The target is the transcription elongation factor GreA/GreB C-terminal domain-containing protein from Falsihalocynthiibacter arcticus.

Target sequence: MALRVSIILLYRRCRFFSGKFVVAFGAEVDVMAEDDTRRTFRIVGEDEADPAHGLIAPYSPLGDALLSAELGSIVEWRKPAGTVDLVIVAIRFP

Starting nanobody, numbered sequentially: QVQLVESGGGLVQAGGSLRLSCAASGSVSSIDNYGWYRQAPGKQRELVAAIDYRGNPLYADSVKGRFTLSRDNAKNTVYLQMNSLKPEDTAVYYCNVISKRQYWGQGTQVTVSS

Computed backbone of the complex, before any changes:
Amino acid sequence: MALRVSIILLYRRCRFFSGKFVVAFGAEVDVMAEDDTRRTFRIVGEDEADPAHGLIAPYSPLGDALLSAELGSIVEWRKPAGTVDLVIVAIRFP
Amino acid sequence: QVQLVESGGGLVQAGGSLRLSCAASGSVSSIDNYGWYRQAPGKQRELVAAIDYRGNPLYADSVKGRFTLSRDNAKNTVYLQMNSLKPEDTAVYYCNVISKRQYWGQGTQVTVSS
């Protein structure tokens, strides 16, 4: 069970879900904030996380907000200072 | 403030080809992503292909190898070359851009007869 679930998540990348292109584990994601700031994040394993370099864990506030989000949708990033809205403008699977 | 105009749809026999065009106007300097979606009667709109500001394309599995997305940045136009068309490709095709929000065209009908 656990091994198959891990393989399915890693191998499939969940790119197309019900005819939608979505953010998945291992994806590289470009987002646009309302202040015209563009950022790149990559969703990686918790042991590989390095927020200073845009490598985020799937269960972090940002990782949770990005996972399964559609290309072009708006997601909320809950930061200590408040919530920031981000538009997903690109998704890549390196 | 982005306007999109699709063209190139029509009726074609299975195995044939069509080329769709989408011209963007208005506030076009900040477009981050161009895409094509399609919607058949009674179905949800689905992504067909998209190309980001870095030039990286994405294709739905059902169209890979048959459809090619390209863009002309000087004309703010994106093209979808559709080859080896099948009856299941029949749908209204919508151009989409992402620029802080999504913008949609009016749609162009593609009908593939068997």

Every structure here is modeled, and every statement about binding is a prediction from those models, not a measurement.

The first variant makes Ile98Glu and Gln102Tyr in the nanobody's CDR3, and it scores far below the starting sequence. No reliable pose emerges. Originally, Ile98 rests against target Leu71, Gly72 and Val89, while Gln102 hydrogen-bonds to the backbone of target Gly72. A carboxylate probably suits this nonpolar patch poorly, though either replacement could be responsible.

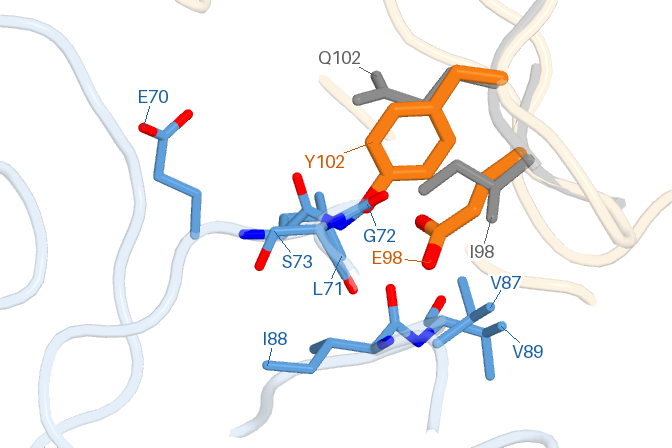
Ile98Glu and Gln102Tyr are overlaid on the earlier pose near target Leu71, Gly72 and Val89, with old side chains gray, new ones orange and target residues blue. The close-ups each come from a single predicted structure, whose polar contacts are dashed; the text follows the consensus of the predictions, so the two can differ.

With Asp32Pro in CDR1 and Arg54Lys in CDR2, predicted affinity rises. Pro32 gives up a salt bridge to target Arg38 but packs against target Met32, Arg38 and Val89, and binder Ser30 gains a backbone hydrogen bond to Arg38. Lys54 makes no stable contact, losing arginine's bonds to target Asp30 and Thr40 but also its closeness to the positive target Arg92. Proline may help by stiffening the loop. This variant becomes the parent sequence.

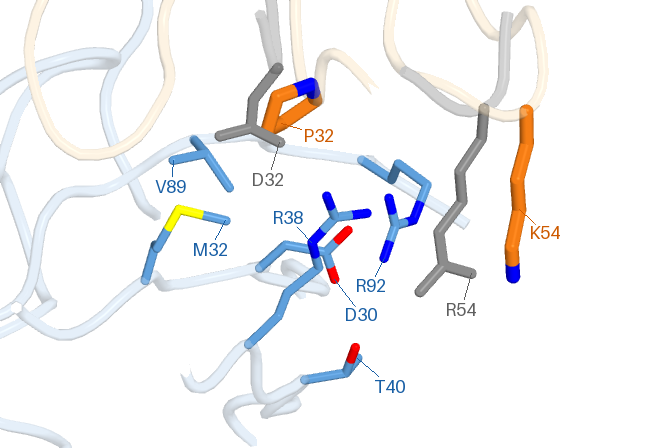
Asp32Pro and Arg54Lys are shown with target Asp30, Met32, Arg38, Val89 and Arg92.

Next come Tyr53Leu, Lys54Arg and Asn56Ser in CDR2, and predicted binding is stronger. The restored Arg54 forms a salt bridge with target Glu28 and lies against target Arg92 despite their like charges. Leu53 only grazes the target, as tyrosine did, and Ser56 keeps asparagine's contact with Arg92. The salt bridge is a plausible source of the gain, but it is not tested alone. All three replacements carry forward.

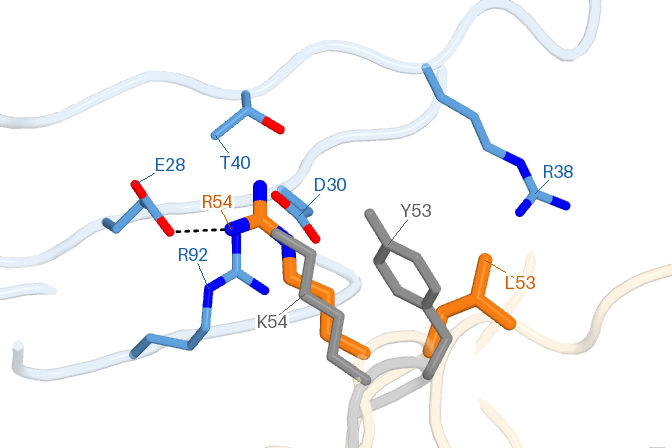
Tyr53Leu and Lys54Arg appear beside target Glu28, Asp30, Arg38 and Arg92.

Asn33Tyr with Leu58Ile scores far below the parent sequence, and the model cannot place it confidently. In the parent, Asn33 of CDR1 hydrogen-bonds to the backbone of target Val89, and Leu58 of CDR2 touches target Phe21, Ile91 and Phe93. A large ring may not fit where the small amide reaches the target strand.

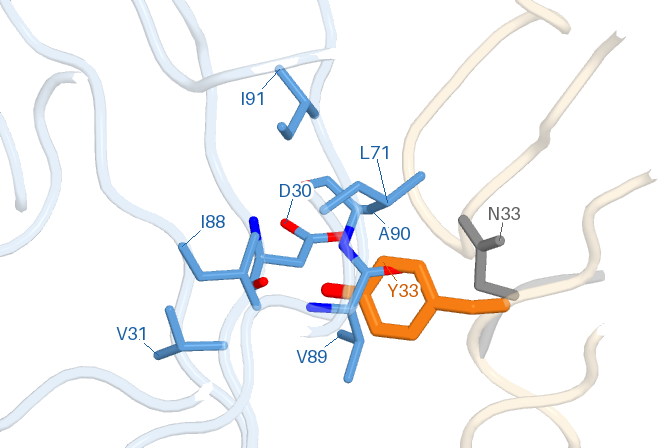
Asn33Tyr is overlaid on the parent pose near target Leu71, Val89 and Ala90.

Pro32Tyr and Leu58Pro together leave predicted affinity essentially unchanged. Tyr32 adds target Arg38 to proline's contacts with Met32 and Val89, but binder Ser30 loses its backbone hydrogen bond. Pro58 retains only target Phe21 among leucine's partners. Gains and losses may cancel, and the parent sequence stays.

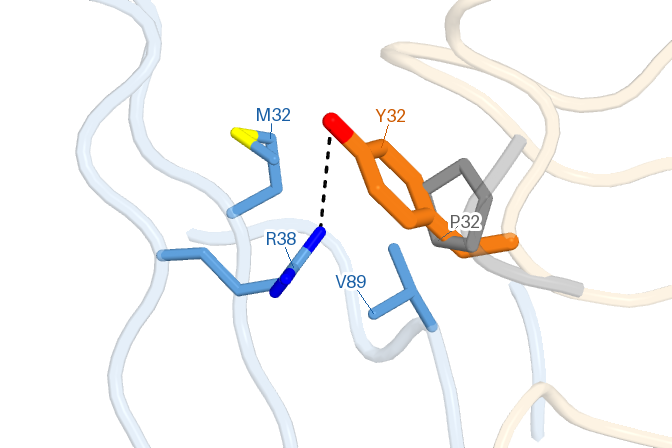
Pro32Tyr is shown with target Met32, Arg38 and Val89.

When Ile98Phe joins Lys100Arg in CDR3, predicted affinity falls sharply. Phe98 keeps isoleucine's contacts and adds target Val87. Arg100 still bonds to the backbone of target Glu34 but lacks lysine's salt bridge to target Asp36. The pose shifts, and binder Ser30 and Asn33 lose their hydrogen bonds to the target. The larger side chains may push the nanobody out of position.

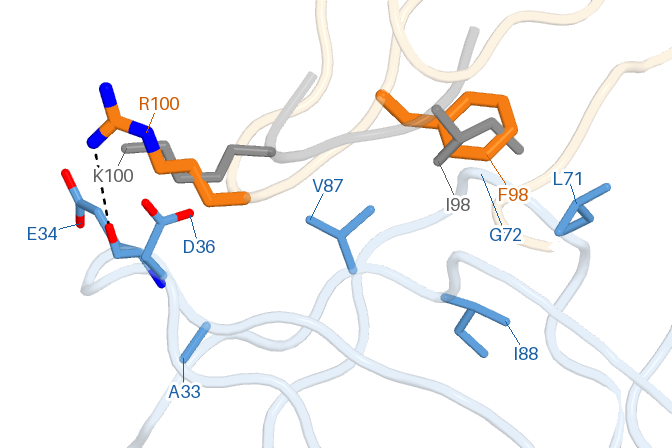
Ile98Phe and Lys100Arg appear with target Glu34, Asp36, Leu71 and Val87.

For Asp52Thr in CDR2 with Arg101Val in CDR3, predicted binding is much weaker, with no dependable pose. The parent's Asp52 pairs with target Arg92, although it also lies near the negative target Asp30, and Arg101 pairs with target Glu34. Neutral side chains can make neither salt bridge, which may explain the drop.

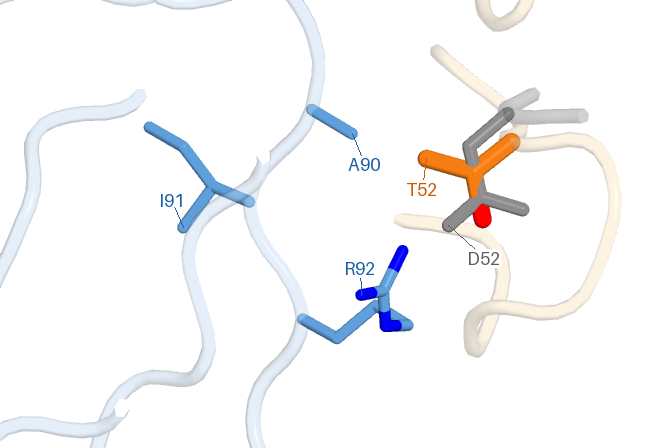
Asp52Thr is overlaid on the parent pose beside target Ala90, Ile91 and Arg92.

The CDR1 pair Pro32Asp and Asn33Ser scores far below the parent sequence. Asp32 recovers its salt bridge with target Arg38, and Ser33 keeps the hydrogen bond to target Val89 but no longer packs against it. Binder Ser30 and Lys100 lose their hydrogen bonds to target Arg38 and Glu34, respectively. The regained charge pair apparently cannot offset these losses.

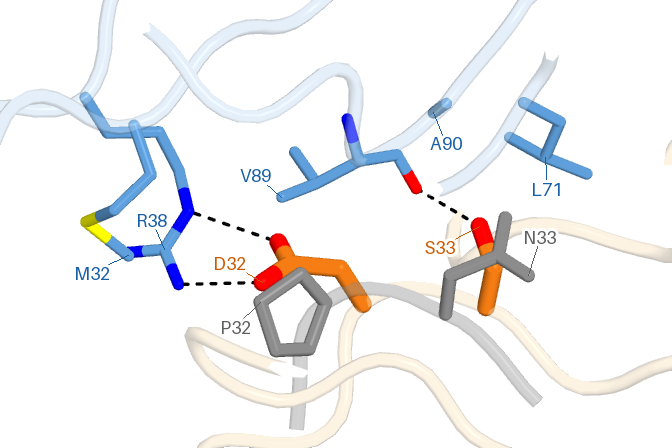
Pro32Asp and Asn33Ser are shown with target Met32, Arg38 and Val89.

Combining Ile98Glu with Arg101Ser lowers predicted affinity steeply, and the pose is uncertain. Serine cannot replace the salt bridge from Arg101 to target Glu34, and glutamate again replaces a hydrophobic residue facing target Leu71 and Val89. Both Glu98 variants fare badly, consistent with a cost for burying charge here, though each has a second replacement.

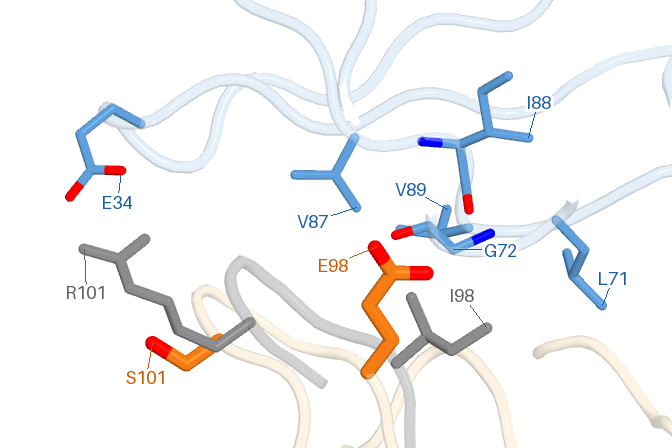
Ile98Glu and Arg101Ser are overlaid on the parent pose near target Glu34, Leu71 and Val89.

Leu58Pro, now paired with Ser99Phe in CDR3, scores above the parent sequence. Phe99 packs against target Met32, which serine hardly reached, a good match between an aromatic ring and methionine. Pro58 again keeps only target Phe21. Binder Ser29 gains a backbone hydrogen bond to target Arg38, and Ile98 reaches target Val87. Since the earlier Pro58 variant was neutral, Phe99 is the likelier contributor, but the comparison is imperfect. Both replacements enter the parent sequence.

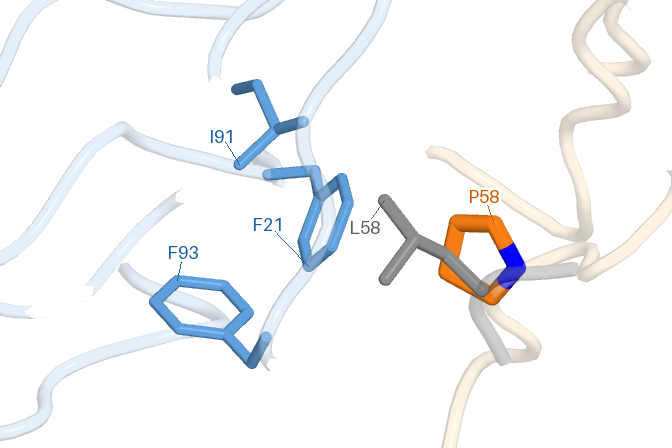
Leu58Pro is shown with target Phe21, Ile91 and Phe93.

With Pro32Ala and Gln102Glu, predicted binding is far weaker and no convincing complex forms. The parent's Pro32 touches target Val89, and Gln102 bonds to the backbone of target Gly72. Alanine may loosen CDR1, while glutamate cannot donate a hydrogen bond as glutamine's amide can.

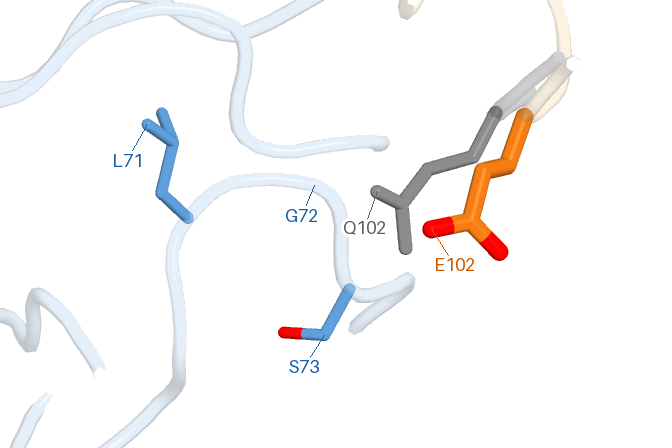
Gln102Glu is overlaid on the parent pose beside target Leu71, Gly72 and Ser73.

Pro32Asp and Pro58Leu restore two starting residues, and predicted affinity falls. Asp32 pairs with target Arg38, and Leu58 regains target Ile91 and Phe93. However, binder Ser29 and Ser30 both lose their backbone hydrogen bonds to Arg38, suggesting that the shape of CDR1 matters more than the recovered contacts.

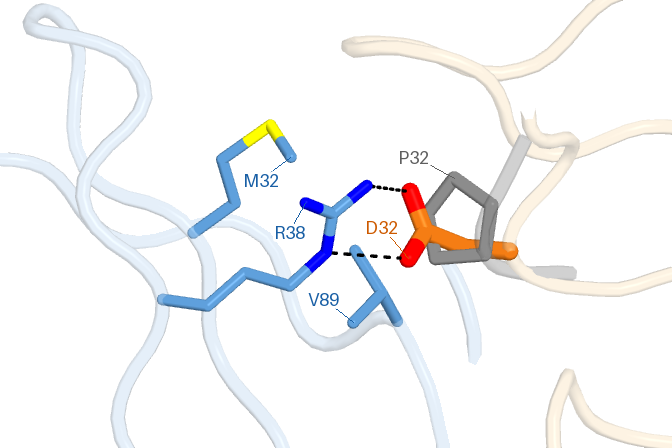
Pro32Asp appears with target Met32, Arg38 and Val89.

A variant carrying Pro32Val and Phe99Tyr scores far below the parent sequence. Val32 still touches target Val89, and Tyr99 keeps target Met32 while adding a hydrogen bond to target Asp36. Elsewhere, binder Ser29 loses its bond to target Arg38, and Asn33 and Ile98 lose some packing. These modest changes do not fully explain so large a drop.

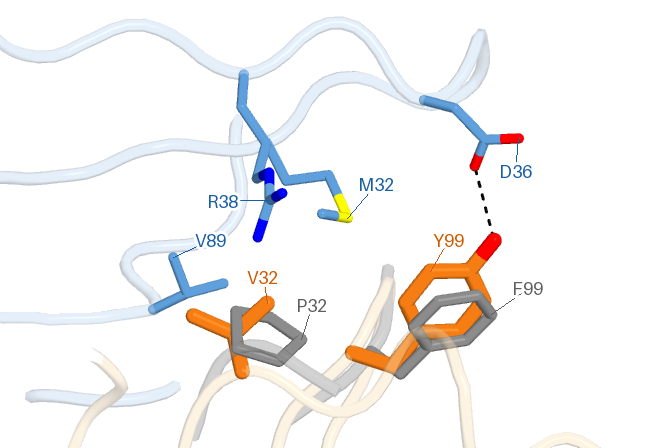
Pro32Val and Phe99Tyr are shown with target Met32, Asp36 and Val89.

Pro32Tyr with Pro58Gln makes predicted binding much weaker. Tyr32 extends beyond target Val89 to Met32 and Arg38, and Gln58 keeps target Phe21 while hydrogen-bonding to target Arg15. Yet binder Ser29 and Ser30 lose their bonds to Arg38. Tyr32 was tolerated earlier alongside Pro58, so the cost may lie with Gln58 or with the changed background.

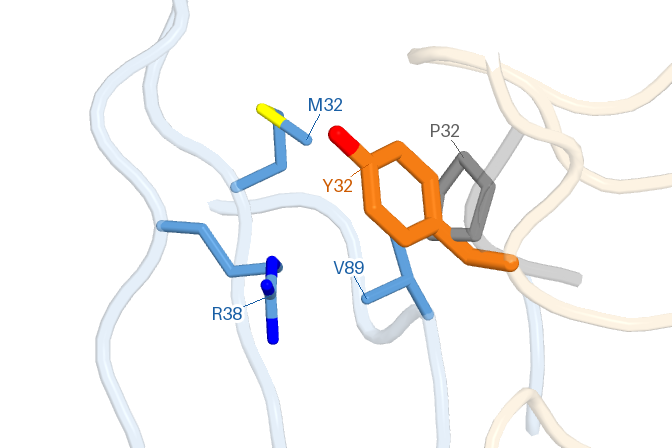
Pro32Tyr appears beside target Met32, Arg38 and Val89.

Under Ser30Pro, Asn33Lys and Pro58Asp, predicted affinity falls a long way, and the pose is unresolved. Proline lacks a backbone NH and could disrupt Ser30's bond to target Arg38. Lysine puts a long, charged chain where Asn33 meets target Val89, and aspartate puts a charge beside target Phe21. Any of these could be costly.

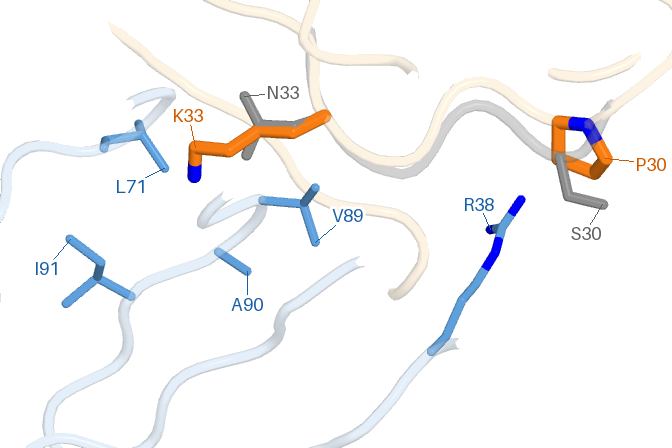
Ser30Pro and Asn33Lys are overlaid on the parent pose near target Arg38 and Val89.

Pro58Ile and Ile98Leu give a variant that scores far below the parent sequence, without a trustworthy pose. The parent's Pro58 touches target Phe21, and Ile98 sits among target Leu71, Gly72, Val87 and Val89. Both new residues are hydrophobic, so shape may be the problem. The other Ile58 variant also lacked a reliable pose, leaving Leu98's role unclear.

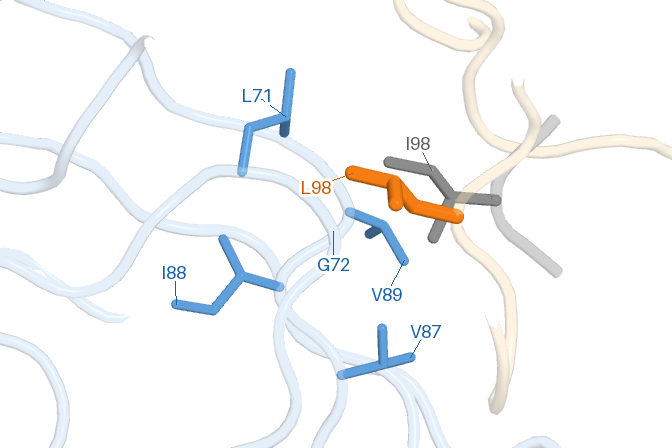
Ile98Leu is overlaid on the parent pose near target Leu71, Gly72, Val87 and Val89.

The best design carries Asp32Pro, Tyr53Leu, Asn56Ser, Leu58Pro and Ser99Phe. Its predicted binding is far stronger than that of the starting nanobody, and its interface is modeled with confidence.

Final sequence: QVQLVESGGGLVQAGGSLRLSCAASGSVSSIPNYGWYRQAPGKQRELVAAIDLRGSPPYADSVKGRFTLSRDNAKNTVYLQMNSLKPEDTAVYYCNVIFKRQYWGQGTQVTVSS

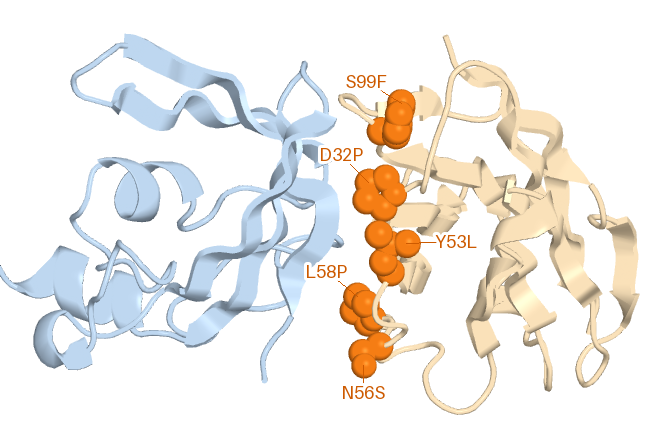
The final complex shows the target in pale blue and the binder in pale orange, with side chains that differ from the start as orange spheres.

The predictions favor a binder that covers the target's nonpolar patch around Leu71, Val87 and Val89 with Ile98, and meets target Met32 with an aromatic Phe99. In CDR1, they favor Pro32, a compact Asn33 bonded to the backbone of target Val89, and a loop shape that lets Ser29 and Ser30 bond to target Arg38. Around this core, binder Asp52 supplies a negative charge for target Arg92, Lys100 reaches target Glu34 and Asp36, and Gln102 offers an amide to target Gly72. Binder Pro58 and framework Leu47 provide nonpolar cover for target Phe21.

The predictions disfavor variants with charge or extra bulk at binder positions 33 and 98, isoleucine or a polar residue at 58, or loss of the charges at 52 and 101. Because replacements always come in groups, these preferences are inferences. Added contacts repeatedly bring no predicted gain when the CDR1 backbone bonds to target Arg38 are lost.